# Nanobody variants against the probable RNA-binding protein MJ0652

The target was the probable RNA-binding protein MJ0652 from Methanocaldococcus jannaschii.

Target sequence: MVIFMTEEQKRKLTGKMKRMLRAKAHHLEPVVWVGKEGSEKVIKEVDRQLKERGLIKVKVRKAALLYEDKYEIAEKLAKACDAEVVSVVGHVITLFRPREGWKKYLAKKPKKKVKKDEKIIELFEKFKKKAVKE

Starting nanobody, numbered sequentially like the target: QVQLQESGGGLVQPGGSLRLSCAASGFTLEYSSMSWVRQAPGEGREWVSSILYGGGNIFYAKSVKGRFTIARDNVKNTLYLLMDSLKSDDTAVYYCAKVRHRDDEPTISWGQGTQVTVSS

In silico complex, binder last:
Amino acid sequence: MVIFMTEEQKRKLTGKMKRMLRAKAHHLEPVVWVGKEGSEKVIKEVDRQLKERGLIKVKVRKAALLYEDKYEIAEKLAKACDAEVVSVVGHVITLFRPREGWKKYLAKKPKKKVKKDEKIIELFEKFKKKAVKE
Amino acid sequence: QVQLQESGGGLVQPGGSLRLSCAASGFTLEYSSMSWVRQAPGEGREWVSSILYGGGNIFYAKSVKGRFTIARDNVKNTLYLLMDSLKSDDTAVYYCAKVRHRDDEPTISWGQGTQVTVSS
Repeated sequence: MVIFMTEEQKRKLTGKMKRMLRAKAHHLEPVVWVGKEGSEKVIKEVDRQLKERGLIKVKVRKAALLYEDKYEIAEKLAKACDAEVVSVVGHVITLFRPREGWKKYLAKKPKKKVKKDEKIIELFEKFKKKAVKE
Repeated sequence: QVQLQESGGGLVQPGGSLRLSCAASGFTLEYSSMSWVRQAPGEGREWVSSILYGGGNIFYAKSVKGRFTIARDNVKNTLYLLMDSLKSDDTAVYYCAKVRHRDDEPTISWGQGTQVTVSS
């Protein structure tokens, strides 16, 4: 029996790195929009923009949210384009793919316990509360 | 459209092992938030384990940490719960759940459940 974890090597943007990238991204305008036709439609353009810029914003229009969860969109685009999600704030996804490659961003020595993203913990706790009540 | 079908439950002795499967359709499991929740007879539901958005956000209930492993196969679009060192307290119906966050509020799609019975 073979059990697959889909992540061969975990890329880890530290909280400090994410804060730096969010600060660098603050004044950026979105360069890609996800509309009612879905996130698959924009994968090639996201890839092109990441290759050119390294750090980009993707705007998710309300029509896209009728069919896709914005956090699923963020993960799909990140994995399809070999990028990491820096933040999801409102309807804006910030993605990073270093133009110099990932080598300097990989964890060199693993920590026994890695602090989870505050937003991920919030979403998880809301799920747990609802799952028990249902 | 979302459909979840659990399988792999059964009767096992204490100390035994089981692998639960949850076949998913109507969505791509790789990008989704997925969970296992169980309910013992006459009790409320108990959260067991989750894997949230991608692969790096894995959580376990204290009662199962070190004994259970949540995993997925993105090619088969299937979620697993590997259960080792089973105890009588693990006896329950185990449910697979997909979580979607709309405006950060969760919406849960449930499977039908699979019975796990641990008895000597």

All structures and binding outcomes described here were computed rather than measured.

## CDR2, CDR3 and the target's C-terminal region

The first variant was F59V+R100A+E105Y. In the starting binder, Phe59 lay against target Lys116, Ile120 and Phe124, Arg100 touched target Asp69, and Glu105 formed a salt bridge with target Lys126. Predicted affinity decreased sharply, and the starting design remained the incumbent, the best so far. The variant could not be placed reliably on the target, and no single replacement could be blamed.

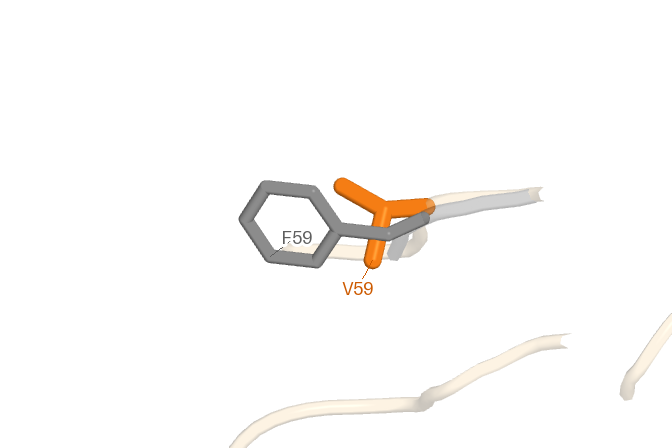
F59V, with the old binder laid onto the new pose, the old side chain gray and the new one orange; target residues, blue in other close-ups, are too distant to appear. These views use one predicted model apiece and draw its polar contacts as dashes; only those that persist from model to model count as bonds in the text.

E105N changed only the binder's partner for target Lys126, exchanging an acid for a neutral amide. It ranked lower than the incumbent. Asn105 made no lasting target contact, suggesting that negative charge was useful beside this lysine-rich helix.

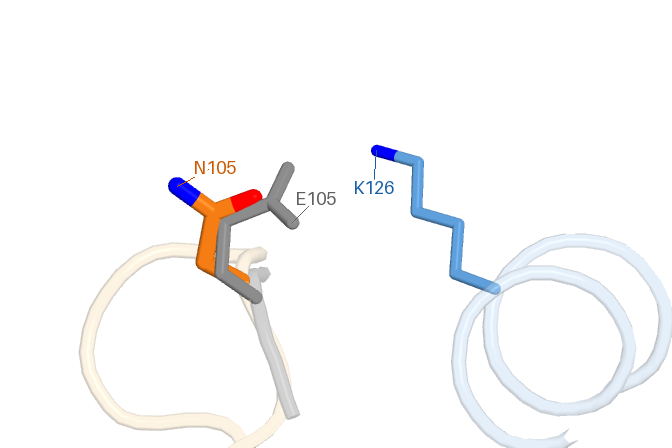
E105N beside target Lys126.

## Around target Asp69 and Glu72

Y53G+R100N+P106A altered two loops. Binder Tyr53 had hydrogen-bonded to target Asp69 and rested against Tyr71, Glu72 and Glu75. Binder Arg100 had also touched Asp69, while Pro106 lay on target Lys126, Phe127 and Lys130. The combination was computed to be unfavorable. The binder shifted, Gly53 and Asn100 only grazed the target, and Ala106 retained just Lys130. Lost packing at several sites was a plausible cause.

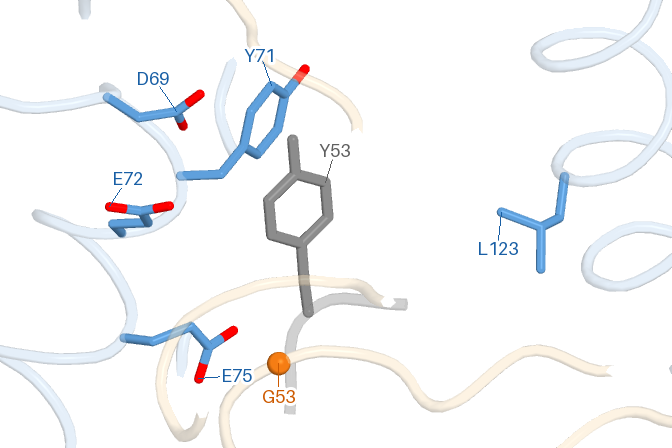
Y53G among target Asp69, Tyr71, Glu72, Glu75 and Leu123.

R100L replaced only the binder arginine beside target Asp69, and was predicted to impair binding. Leu100 touched target Glu68 and Asp69, while binder Tyr53 lost its hydrogen bond to Asp69. A hydrocarbon side chain probably suited this acidic patch less well than a positively charged one.

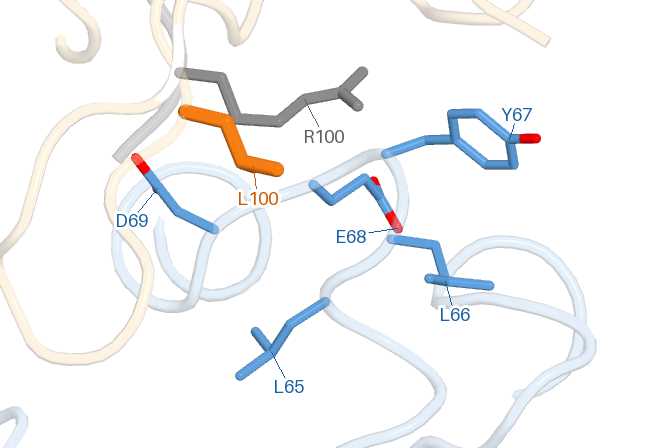
R100L alongside the target stretch from Leu65 to Asp69.

Next came S32A+V99A+E105D. Binder Ser32 had hydrogen-bonded to target Glu72, Val99 had touched target Phe127, and Glu105 had paired with target Lys126. This variant ranked slightly higher and became the incumbent.

Both alanines kept their predecessors' neighbors, while Asp105 retained the charge without a stable partner. Binder Arg100 and Arg102 gained hydrogen bonds to the target backbone at Leu66 and Leu65, respectively. These may have offset the lost polar contacts, although the gain could not be assigned to one replacement.

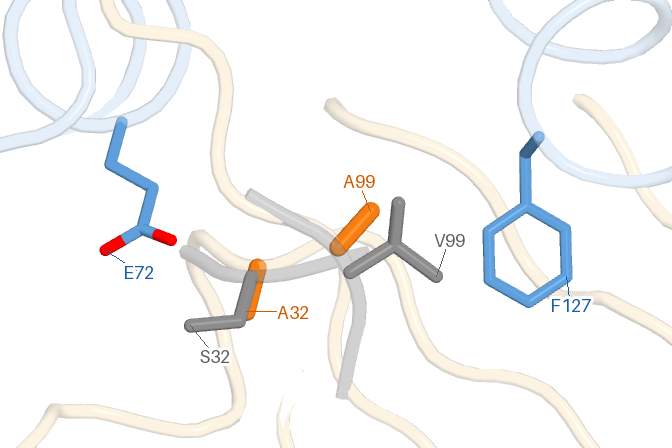
V99A and S32A with target Phe127 and Glu72.

## CDR3 and the target lysines

N57S+D104G changed binder Asn57, which brushed target Ile120, and Asp104, which formed salt bridges with target Lys70 and Lys119 and a hydrogen bond with Tyr71. By the model, this variant was much less likely to bind. Gly104 had no persistent contact, and Ser57 only skimmed target Glu7. Either replacement, or their combination, could have been responsible.

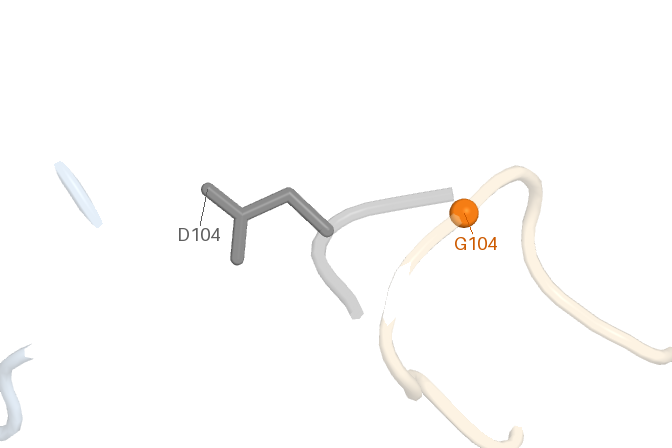
D104G with the old binder laid onto the new pose and no target residue near enough to draw.

A99V+D104G removed the same aspartate while restoring valine at binder position 99, against target Phe127. Predicted affinity was essentially unchanged, and the incumbent stayed. Val99 still touched Phe127, and the Gly104 backbone hydrogen-bonded to target Lys126. The Asp104 salt bridges therefore seemed dispensable in this setting, making their loss an incomplete explanation for the preceding variant.

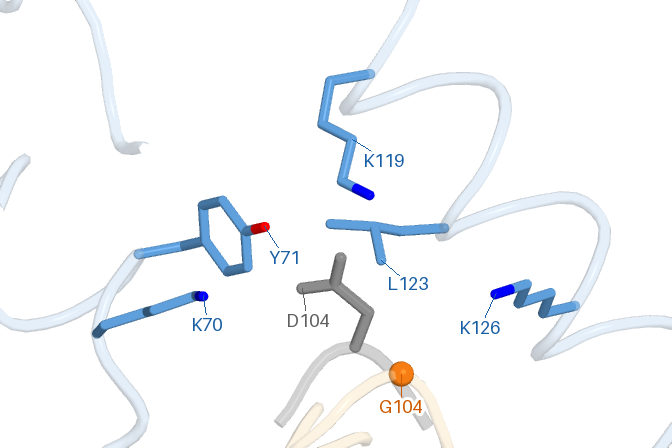
D104G amid target Lys70, Tyr71, Lys119, Leu123 and Lys126.

In N57S+A99V+P106E, the replaced binder residues were the asparagine near target Ile120, the alanine on target Phe127 and the proline on target Lys126 and Lys130. The variant ranked lower. Glu106 formed a salt bridge with Lys126 and kept the backbone hydrogen bond to Lys130, but binder Tyr53 lost contact with target Asp69 and Glu72. The added charge pair apparently did not outweigh the other changes.

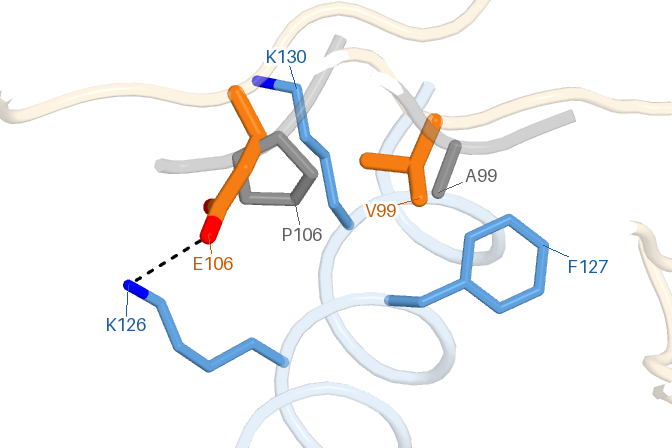
P106E and A99V facing target Lys126, Phe127 and Lys130.

## The target surface from Leu65 to Lys79

G54N+R100G replaced binder Gly54, which scarcely reached target Glu75, and Arg100, which hydrogen-bonded to the target backbone at Leu65 and Leu66. Predicted affinity decreased. Asn54 met target Ile120, but Gly100 had only a faint contact with target Asp69. Losing arginine probably contributed, as R100L had suggested.

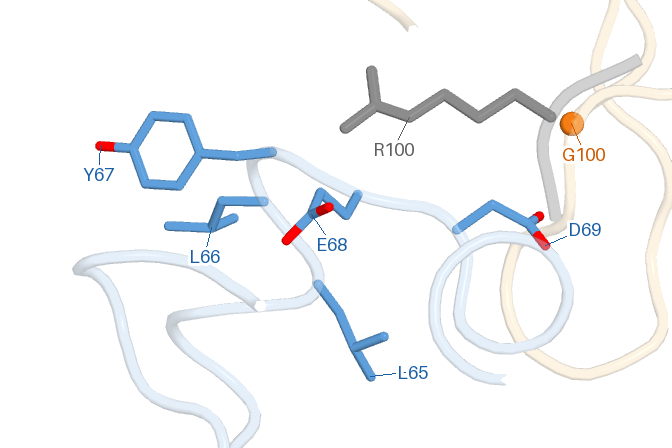
R100G next to target residues Leu65 through Asp69.

Y31Q+H101I+I108F involved separate patches. Binder Tyr31 had covered target Glu72, Glu75, Lys76 and Lys79; His101 had contacted target Asp69, Tyr71 and Leu123; and Ile108 had rested on target Phe127, Lys130 and Ala131. The replacements were computed to be strongly unfavorable. No dependable binding geometry emerged, so contacts could not explain the result.

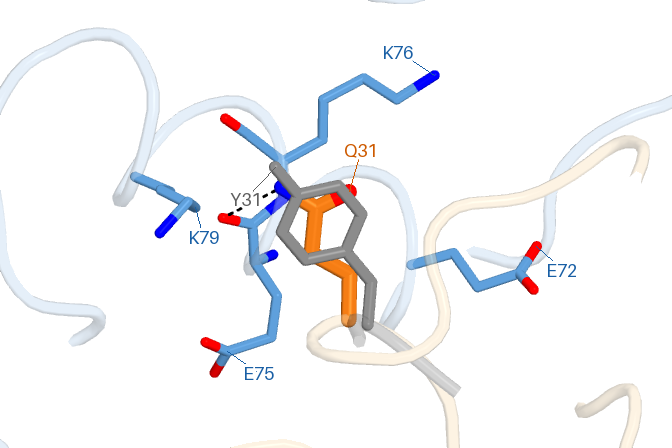
Y31Q with target Glu72, Glu75, Lys76 and Lys79.

Y53F+D103Q removed the hydroxyl from binder Tyr53, which hydrogen-bonded to target Asp69 and touched Tyr71 and Glu72. It also neutralized binder Asp103, which only brushed target Lys70 and His91. The pair was predicted to improve binding and was carried forward.

Phe53 sat among target Tyr71, Glu75, Ile120 and Leu123, while binder His101 gained a hydrogen bond to Asp69. Gln103 stayed peripheral. A ring without a hydroxyl plausibly fitted this largely hydrophobic site better, though neither replacement was tested alone.

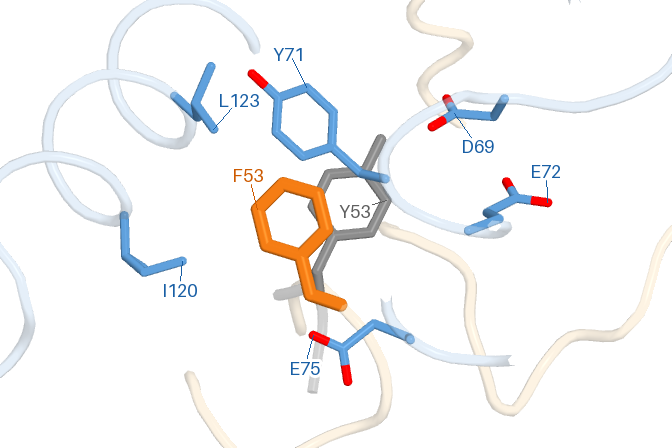
Y53F surrounded by target Asp69, Tyr71, Glu72, Glu75, Ile120 and Leu123.

## Around target Phe127 and along CDR3

M34F changed a binder CDR1 residue that hardly touched target Phe127. Predicted affinity increased, and this variant became the incumbent. Phe34 was equally marginal to the interface, but binder Arg102 gained packing against target Leu65 and Leu66 and a hydrogen bond to the Leu65 backbone. Position 34 usually points into a nanobody's core, so the effect may have come indirectly, through support of the loops.

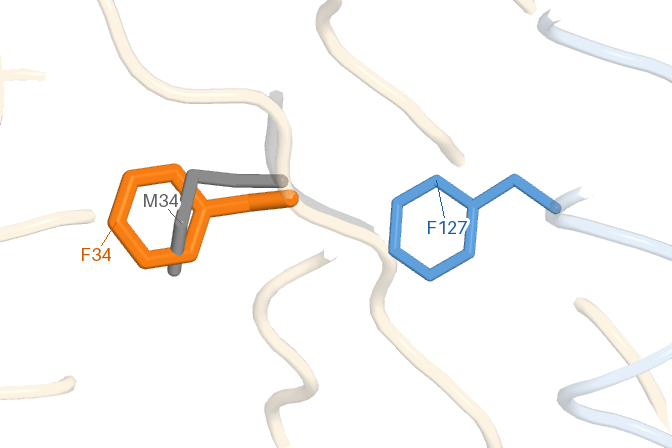
M34F and target Phe127.

D105E lengthened the binder aspartate that by now formed a salt bridge with target Lys130. It was computed to be unfavorable. Glu105 kept that bridge, but binder Arg102 lost its packing against target Leu65 and Leu66. Since the charge was unchanged, the shorter acid probably suited the geometry of CDR3 better.

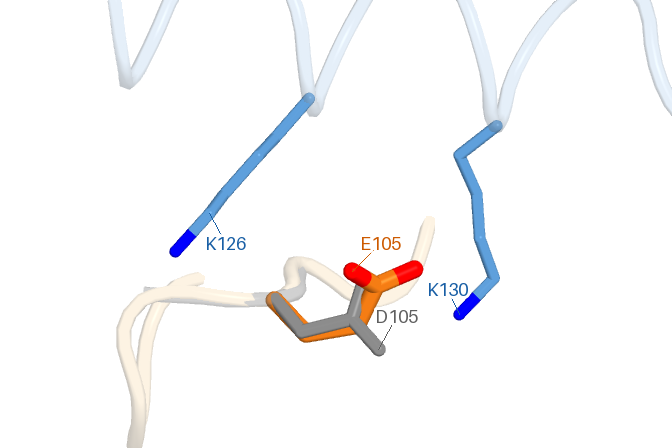
D105E near target Lys126 and Lys130.

P106A removed the binder proline ring lying against target Lys126 and Phe127. By the model, the variant was less likely to bind. Ala106 preserved the backbone hydrogen bond to target Lys130 but lost the packing. Proline likely supplied both a contact surface and a restraint on the loop.

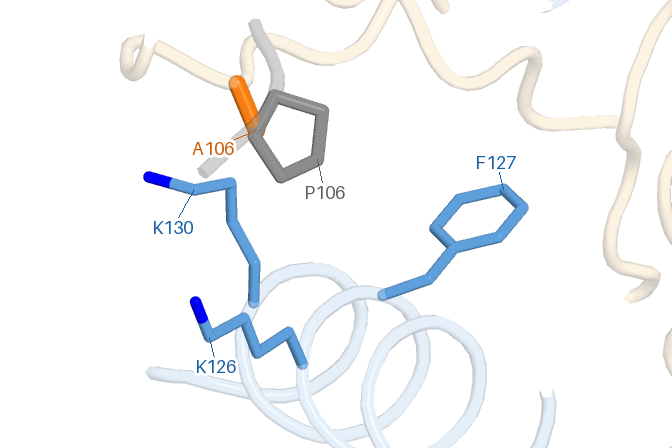
P106A opposite target Lys126, Phe127 and Lys130.

R102D reversed the charge of binder Arg102, which touched target Leu65 and Leu66 and hydrogen-bonded with Leu65 and His91. It ranked about level with the incumbent and was not kept. Asp102 had no consistent target contact, suggesting that the arginine's contacts mattered little and were unlikely to explain the effects of M34F or D105E on their own.

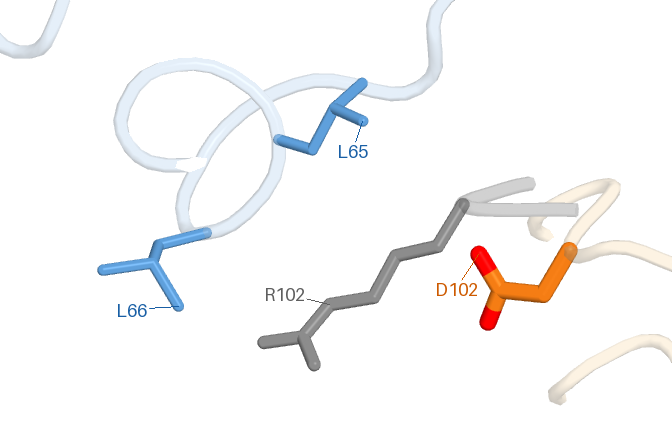
R102D by target Leu65 and Leu66.

N57S+A99T+P106A replaced binder Asn57 on target Ile120, Ala99 on target Phe127, and Pro106 on target Lys126 and Phe127. It ranked far lower, and the model found no trustworthy arrangement of the complex. The drop exceeded that for P106A alone, suggesting an added cost from Ser57, Thr99 or both.

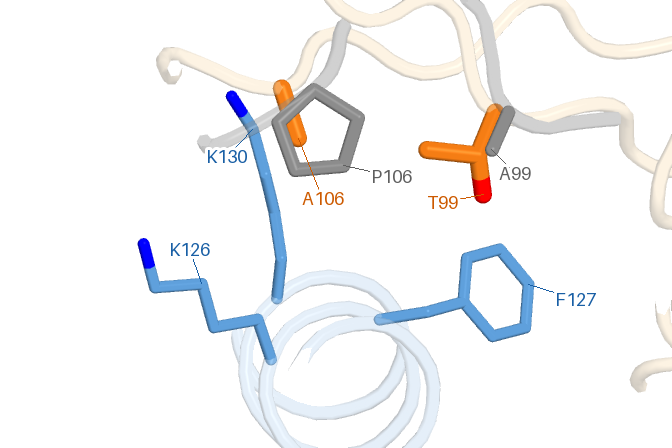
A99T and P106A with target Lys126, Phe127 and Lys130.

## The interface as a whole

The best design overall carried S32A+M34F+Y53F+V99A+D103Q+E105D. It ranked far higher than the start, and its interface was predicted with confidence.

Final sequence: QVQLQESGGGLVQPGGSLRLSCAASGFTLEYASFSWVRQAPGEGREWVSSILFGGGNIFYAKSVKGRFTIARDNVKNTLYLLMDSLKSDDTAVYYCAKARHRQDDPTISWGQGTQVTVSS

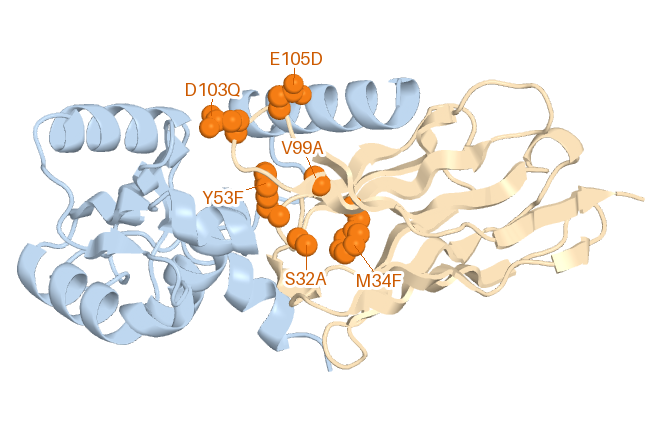
The final complex, with the target pale blue, the binder pale orange and side chains that differ from the start as orange spheres.

The predictions favored broad coverage of the target's hydrophobic helical face at Ile120, Leu123, Phe124 and Phe127. Binder Trp47, Leu52, Phe53, Phe59, Pro106 and Ile108 supplied aromatic or aliphatic surfaces, with small residues such as Ala99 beside Phe127 and Phe34 just behind the interface. At the neighboring target patch, binder Tyr31 and His101 provided ring contacts, Lys98 paired with target Glu72, and Glu30 paired with target Lys79.

Single replacements gave the clearest predicted preferences in the binder: phenylalanine over methionine at 34, arginine over leucine at 100, a short acid at 105 and proline over alanine at 106. Combined replacements gave weaker support for phenylalanine at 53 and for keeping Tyr31, Asn57, Phe59, His101 and Ile108, while positions 102 and 104 tolerated change in at least one setting. Above all, the model argued against removing the positive charge at 100, neutralizing or lengthening the acid at 105, and giving up the proline ring at 106.